Student: The target is a DUF4357 domain-containing protein from Paenibacillus.

Target sequence: MYRLYDPKTNGFALAEFNPNASTKHMHITIKPGSQLAANEVKSGFIANQRSVLLKEGKIVLRNNFYVVLNDVSFSSSGSAAMIMGRHPGSGADRWEHIQTGKSLRMISDEQGMQFEDEEAEIEG

Starting minibinder: MKLFEGVTPEQLREVAAAYERSEDAARRLQRRFGFSEEAQDRVLDFFEALGDPEAGAEFLIELIAPRQ

In silico complex, binder last:
């Protein structure tokens, strides 16, 4: 289990990391109870994905946060961007293993996993 | 995580139990435990959206769990 906390917005999340997912866009599954910052977004990706999830009933707006109601899956950077409401730099550096505090990048490097951080998908 | 600094698992479980009685009971208990006003709001929003305060407390406990 991994966690992300954004001290700028106080957005937070719990997530599962699935390195063997069939697509890179499904490596991170954000768990119910996670709260996405409802800050002003400049990214078309963030805005579009929030709109899709709202329409599907998978998130709900509560007191300036979107609360996750169902499992939703993204890349490491896409999921971090959803939580933070902005570009995370690198999602692999923002997701942290709960028990060790090691970043997703550190865990992936230690286990020899190839890991693509798709920062470009959140531009725009 | 500074938002929940000093918050313990037992406190979260007690707040969840209080929330089952009322939102006001949960808020008063959080104030007694010394949670920040923002932490109080975020916990209550979490419980309300999930509709299951007991499960919500366990998720929050995992979120704030101490690290190695």
């Amino acid at each position: 289990m991994y966690r992300l906390y954004d001290p700028k917005t106080n957005g937070f999340a719990l997530a599962e990391f699935n390195p063997n997912a069939s697509t890179k866009h499904m490596h991170i599954t954000i768990k119910p109870g996670s709260q996405l910052a409802a800050n002003e977004v400049k990214s078309g990706f963030i805005a579009n994905q929030r709109s899709v999830l709202l329409k599907e009933g998978k998130i709900v707006l509560r007191n300036n946060f979107y609360v996750v109601l169902n499992d939703v899956s993204f890349s490491s950077s896409g999921s971090a961007a959803m939580i933070m409401g902005r570009h995370p730099g690198s999602g692999a550096d923002r997701w942290e293993h709960i028990q060790t505090g090691k970043s997703l990048r550190m865990i992936s490097d230690e286990q020899g996993m190839q890991f693509e951080d798709e920062e470009a998908e959140i531009e725009g | 995580m500074k938002l929940f600094e000093g918050v313990t698992p037992e406190q979260l479980r007690e707040v969840a139990a209080a929330y089952e009685r009322s939102e006001d009971a949960a808020r008063r208990l959080q104030r007694r435990f010394g949670f920040s006003e923002e932490a109080q709001d975020r916990v209550l929003d979490f419980f309300e959206a999930l509709g299951d305060p007991e499960a919500g407390a366990e998720f929050l406990i995992e979120l704030i769990a101490p690290r190695q």

The structures and binding effects discussed here are all computed predictions rather than measurements. How does a variant with L3F and E62F fare?

Tutor: The binder's Leu3 rests against the target's Asn10, and its Glu62 against the target's Ile98. The variant ranks worse than the starting design, which remains the parent sequence. No reliable pose emerges. One or both rings may be too bulky, but their effects cannot be separated.

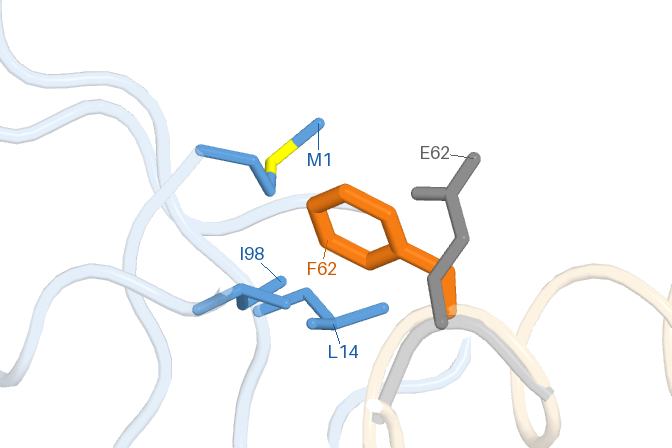
E62F is overlaid on the earlier pose near target Met1, Leu14 and Ile98, with the old side chain gray, the new one orange and target residues blue. The close-ups each come from a single predicted structure, whose polar contacts are dashed; the text goes by what most predictions agree on, which may be fewer bonds.

Student: What about F59V with L60I?

Tutor: Both sit in the binder's fourth helix, where Phe59 touches target Leu14 and Leu60 touches target Phe12. This pair is far inferior by the score and cannot be placed with confidence. Valine shortens the reach toward a hydrophobic strand, and both replacements branch at the beta carbon, which helices tend to disfavor. Either effect could contribute.

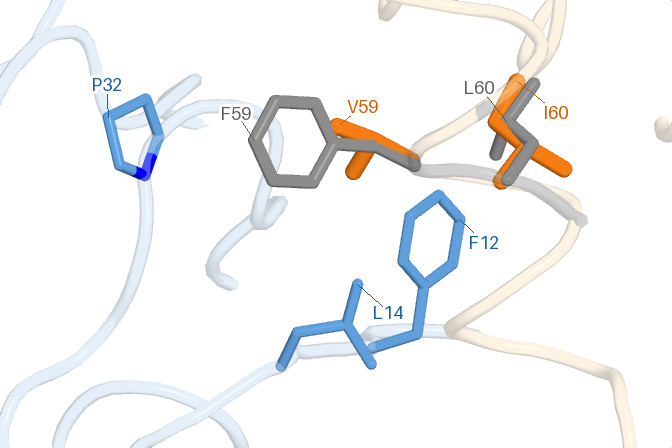
F59V and L60I are overlaid on the earlier pose beside target Phe12, Leu14 and Pro32.

Student: And L3Q together with L63E?

Tutor: Leu3 meets the target's Asn10. Leu63, in the fourth helix, lies against target Phe12 and Leu14 while its backbone hydrogen-bonds to target Arg3. The variant ranks far worse, with no dependable pose. Burying a charged glutamate against nonpolar side chains is probably costly, though Gln3 may share the blame.

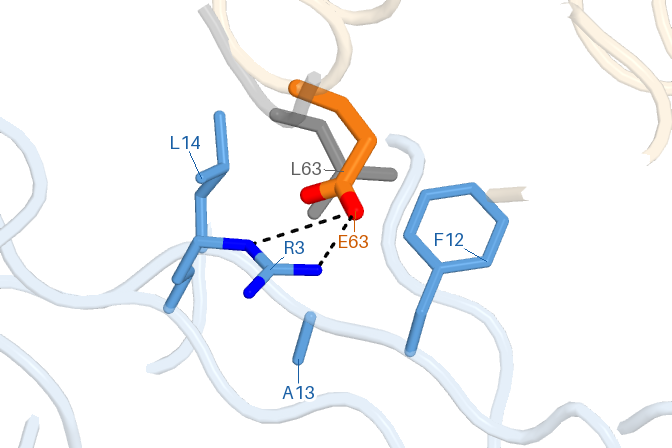
L63E is shown with target Arg3, Phe12, Ala13 and Leu14.

Student: What happens with E54Q and E62L?

Tutor: Glu54, in the fourth helix, has no steady partner on the target, while Glu62 touches Ile98. The combination is superior by the score and becomes the parent sequence. Gln54 still makes no lasting contact, but Leu62 packs against target Leu14 and forms a backbone hydrogen bond to Arg3. The binder's Gln68 also settles against target Gln99. Leucine plausibly extends the hydrophobic contact, although neither mutation is isolated.

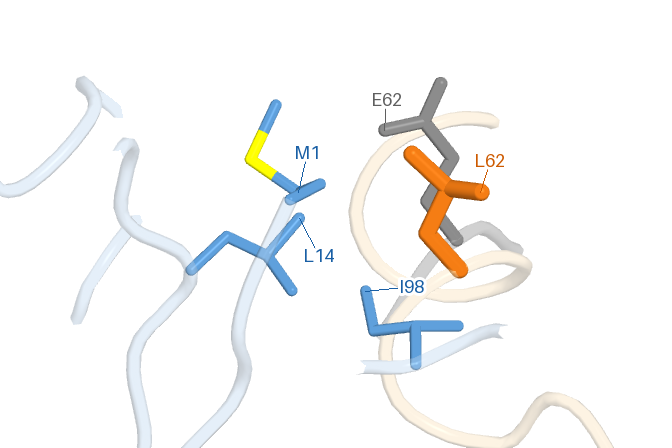
E62L is shown with target Met1, Leu14 and Ile98.

Student: How about D41N and L50V?

Tutor: In the third helix, Asp41 only grazes target Asn63, and Leu50 leans on target Pro32 and Gly33. The ranking is essentially unchanged, so the parent stays. Asn41 remains marginal and the shorter Val50 hardly reaches its partners. Elsewhere, binder Leu62 and Leu63 gain packing while Asp45, Ala49 and Phe59 lose some, perhaps evening things out.

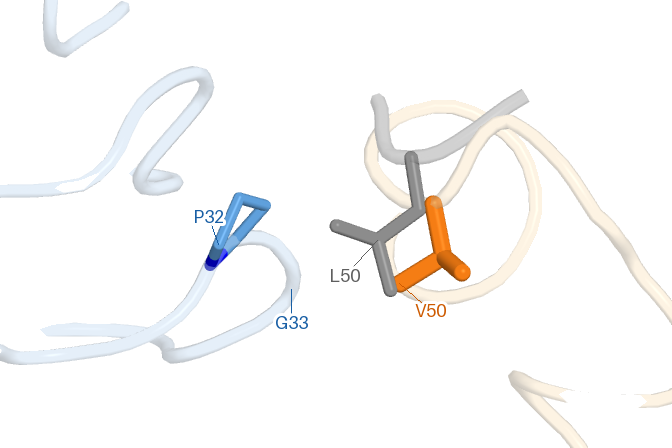
L50V is shown near target Pro32 and Gly33, with the old binder overlaid on the new pose.

Student: What do E5R and D45T do?

Tutor: Glu5, in the binder's opening loop, has no stable target contact. Asp45, in the third helix, packs against target Arg62 and hydrogen-bonds to Asn63. This variant ranks better, and both mutations are carried forward. Arg5 finds no steady partner either, while Thr45 packs against Arg62 and Asn63 without the hydrogen bond. A small neutral residue may be easier to bury here, but the charge reversal at position 5 could also matter.

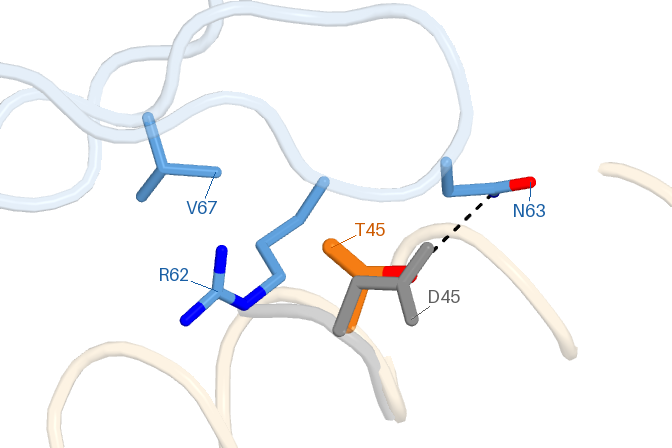
D45T is shown with target Arg62, Asn63 and Val67.

Student: And M1K alone?

Tutor: The binder's Met1 lies against target Tyr5. With lysine there, the design is inferior by the score, so methionine stays. Lys1 only brushes the tyrosine, suggesting that an uncharged, hydrophobic chain suits the aromatic ring better.

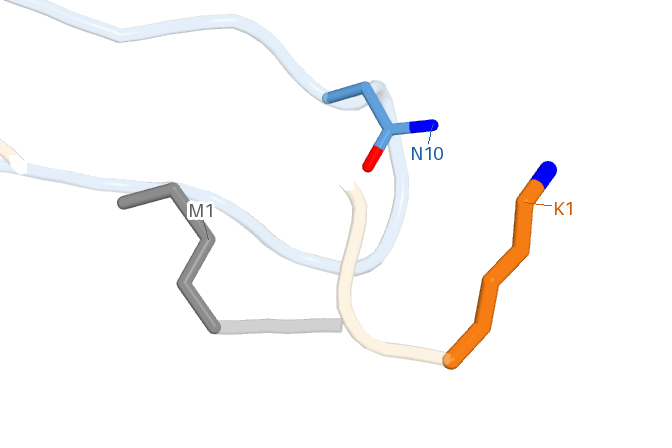
M1K is shown near target Asn10, with the old binder overlaid on the new pose.

Student: What about L3Y with R42A?

Tutor: Leu3 now touches target Tyr5, Asn10 and Phe12. Arg42, in the third helix, packs against target Phe12, Gln35 and Phe65, and hydrogen-bonds to Gln35 and the backbone of Asn10. The pair ranks far worse and yields no trustworthy pose. Tyrosine may crowd the leucine's site, and alanine removes a well-connected side chain, but this variant cannot tell us which matters.

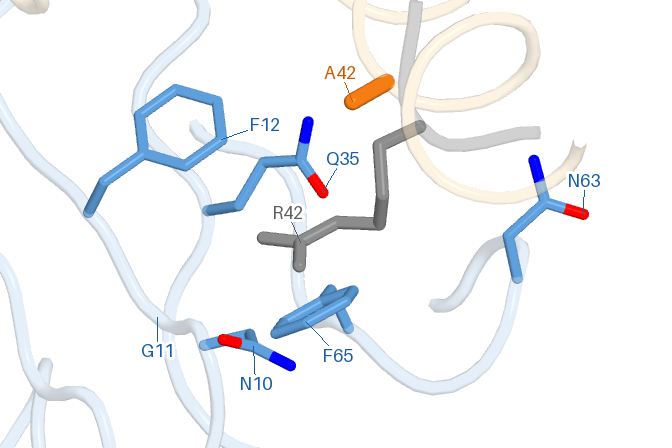
R42A is shown with target Asn10, Gly11, Phe12, Gln35, Asn63 and Phe65.

Student: How do T45K and A49G fare?

Tutor: Thr45 sits against target Arg62 and Asn63, and Ala49, a turn along the helix, touches target Val67. By the score the variant is far inferior, and its placement is uncertain. Lysine would bring positive charge near Arg62, while glycine removes a methyl group and tends to loosen helices. Both are plausible causes.

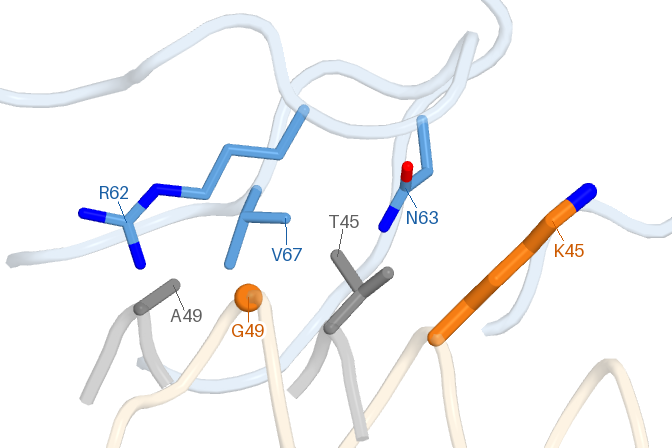
T45K and A49G are shown with target Arg62, Asn63 and Val67.

Student: What does F46V do?

Tutor: Phe46, in the third helix, rests on target Gly33. The valine variant ranks far better and becomes the parent sequence. Val46 packs against target Phe12, and its neighbors rearrange. Binder Thr45 trades Arg62 and Asn63 for Gln35 and Val67, Ala49 leaves Val67, and Glu48 gains a salt bridge with target Arg62. This single mutation earns the credit, possibly because removing the large ring lets the helix seat more snugly.

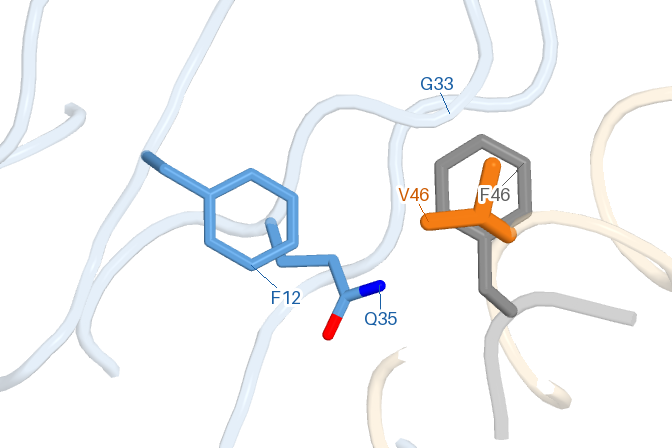
F46V is shown with target Phe12, Gly33 and Gln35.

Student: And I64V?

Tutor: Ile64, in the fourth helix, makes only glancing contact with target Arg3. The variant ranks level with the parent and is not kept. Val64 is just as peripheral, so the missing methyl group probably contributes little.

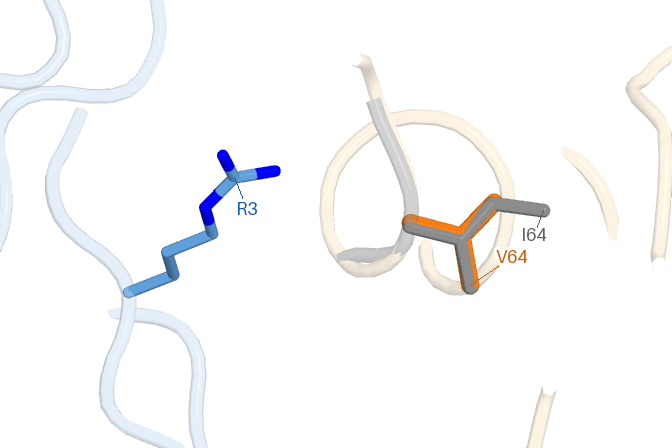
I64V is shown beside target Arg3.

Student: What about Q30M?

Tutor: Gln30 lies in the binder's second helix, with no steady target contact. The score shows no real difference, and glutamine stays. Met30 does not engage the target either, so its added hydrophobicity presumably has nothing there to act on.

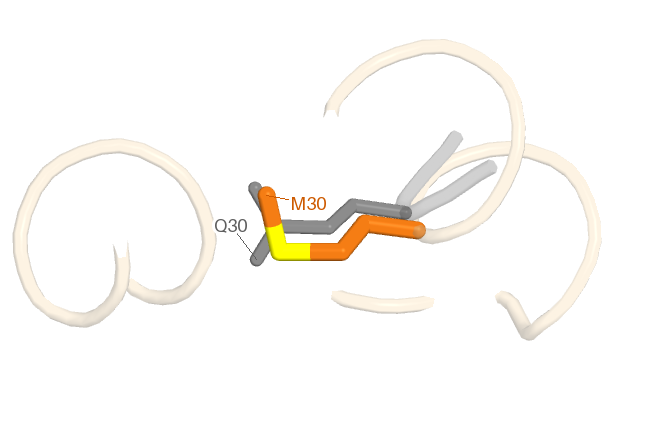
Q30M is shown with no target residue close enough to be drawn.

Student: How does E38A with A55K do?

Tutor: Glu38, in the third helix, packs against and hydrogen-bonds to target Asn10. Ala55, in the fourth, has no regular partner. The pair ranks about the same as the parent, which stands. Neither new residue holds a target contact, while binder Arg67 picks up target Gly101. The Glu38 hydrogen bond seems dispensable, perhaps because water can replace it.

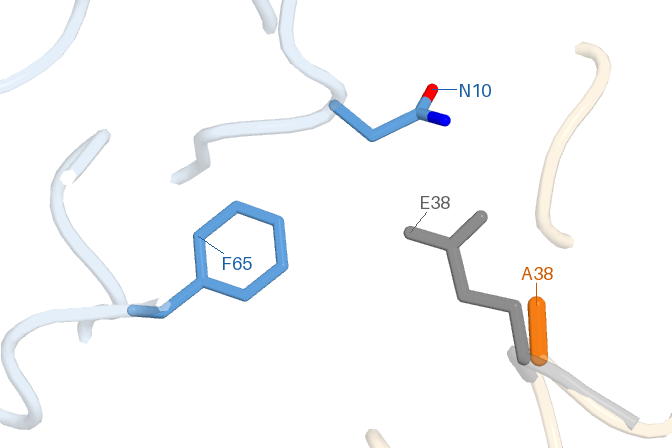
E38A is shown with target Asn10 and Phe65.

Student: What if R42A is made by itself?

Tutor: Arg42 still bonds to target Asn10 and Gln35 and lies against Phe12, Gln35 and Phe65. The ranking scarcely moves, and arginine is retained. Ala42 keeps the Phe12 contact and the backbone hydrogen bond to Gln35, which may suffice, even though Glu38 loses its bond to Asn10. This casts suspicion on L3Y in the earlier pair, but that parent lacked Val46, so the comparison is imperfect.

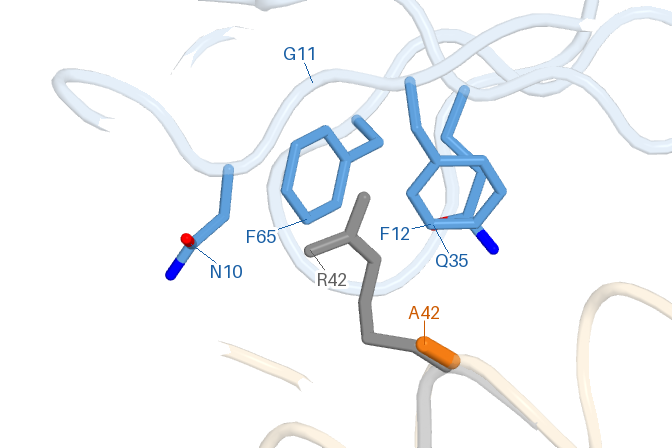
R42A is shown with target Asn10, Gly11, Phe12, Gln35 and Phe65.

Student: And R67K?

Tutor: Arg67, in the binder's tail, packs against target Glu96 and forms a salt bridge with it, while sitting near the like-charged target Arg3. The variant is comparable by the score, leaving the parent in place. Lys67 preserves the salt bridge, so either positive side chain appears to serve.

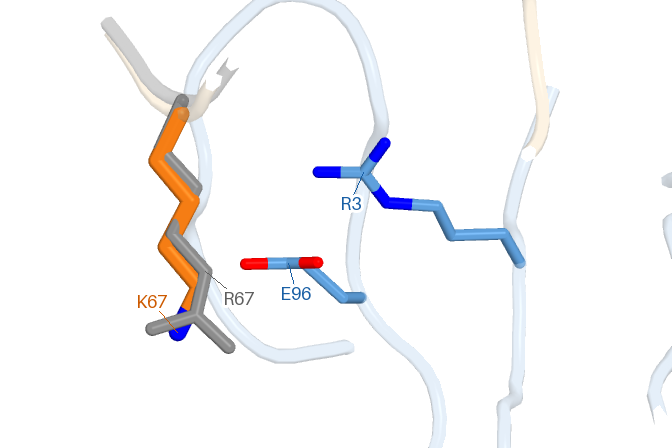
R67K is shown with target Arg3 and Glu96.

Student: What happens with Q54E and L62E?

Tutor: These restore the starting residues. Gln54 has no steady contact, while Leu62 touches target Leu14 and bonds through its backbone to Arg3. The variant ranks about equally and is not adopted. Glu54 stays unengaged, Glu62 only skims target Met1, Arg3, Leu14 and Ile98, and binder Arg67 gains Gly101. The contacts do not explain why the earlier advantage fades. It may depend on mutations adopted since.

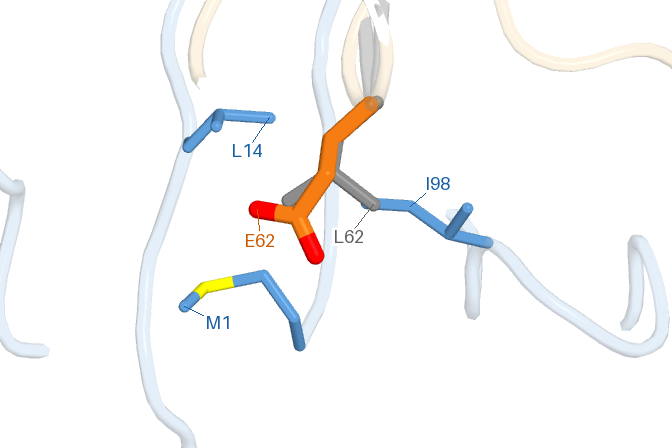
L62E is shown with target Met1, Leu14 and Ile98.

Student: How about E38D and A65V?

Tutor: Glu38 touches and hydrogen-bonds to target Asn10, and Ala65, in the tail, bonds through its backbone to target Arg3. The ranking is again much the same, and neither is kept. The shorter Asp38 barely reaches Asn10, while Val65 keeps the bond, as expected for a backbone interaction. Binder Arg67 gains Gly101 and Leu63 loses Leu14, with little apparent net effect.

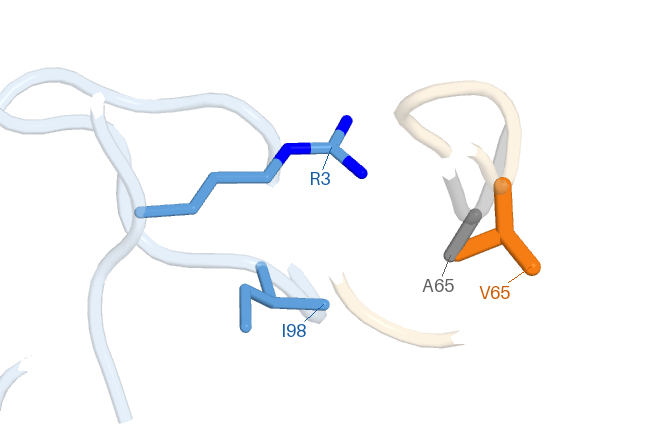
A65V is shown with target Arg3 and Ile98.

Student: Which design is best overall?

Tutor: The one carrying E5R, D45T, F46V, E54Q and E62L. It ranks far better than the start, and its predicted interface is confident.

Final sequence: MKLFRGVTPEQLREVAAAYERSEDAARRLQRRFGFSEEAQDRVLTVFEALGDPQAGAEFLILLIAPRQ

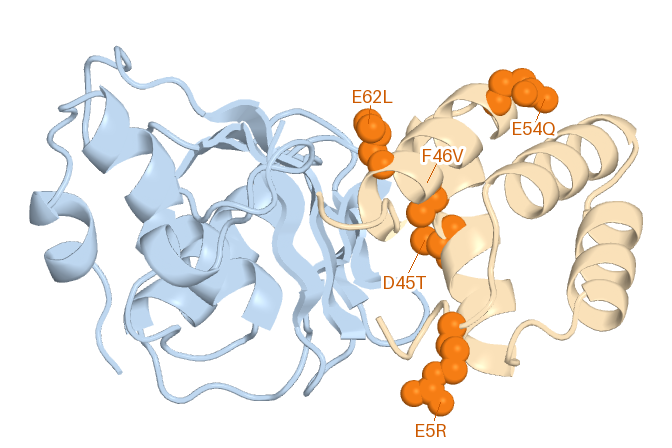
The final complex is shown with the target pale blue, the binder pale orange and side chains that differ from the start as orange spheres.

Student: So what does this target want from a binder?

Tutor: The predictions favor hydrophobic cover over the target's Phe12 and Leu14, supplied by binder Leu3, Phe4, Val46, Phe59, Leu62 and Leu63, with Met1 against target Tyr5. The clearest gain comes from valine in place of phenylalanine at binder position 46. Nearby, a compact threonine at 45 fits against target Gln35 and Val67. Binder Glu48 pairs with target Arg62, and a positive residue at 67 with target Glu96, while backbone bonds from the fourth helix and tail hold target Arg3.

The side chains at binder positions 38, 42 and 62 appear less critical than their contacts suggest, and 30 and 64 tolerate the changes tried. The predictions disfavor lysine at position 1. They also caution against replacing Leu3 with an aromatic or polar residue, charging position 63, putting beta-branched residues at 59 and 60, and combining Lys45 with Gly49, although those warnings all rest on paired mutations.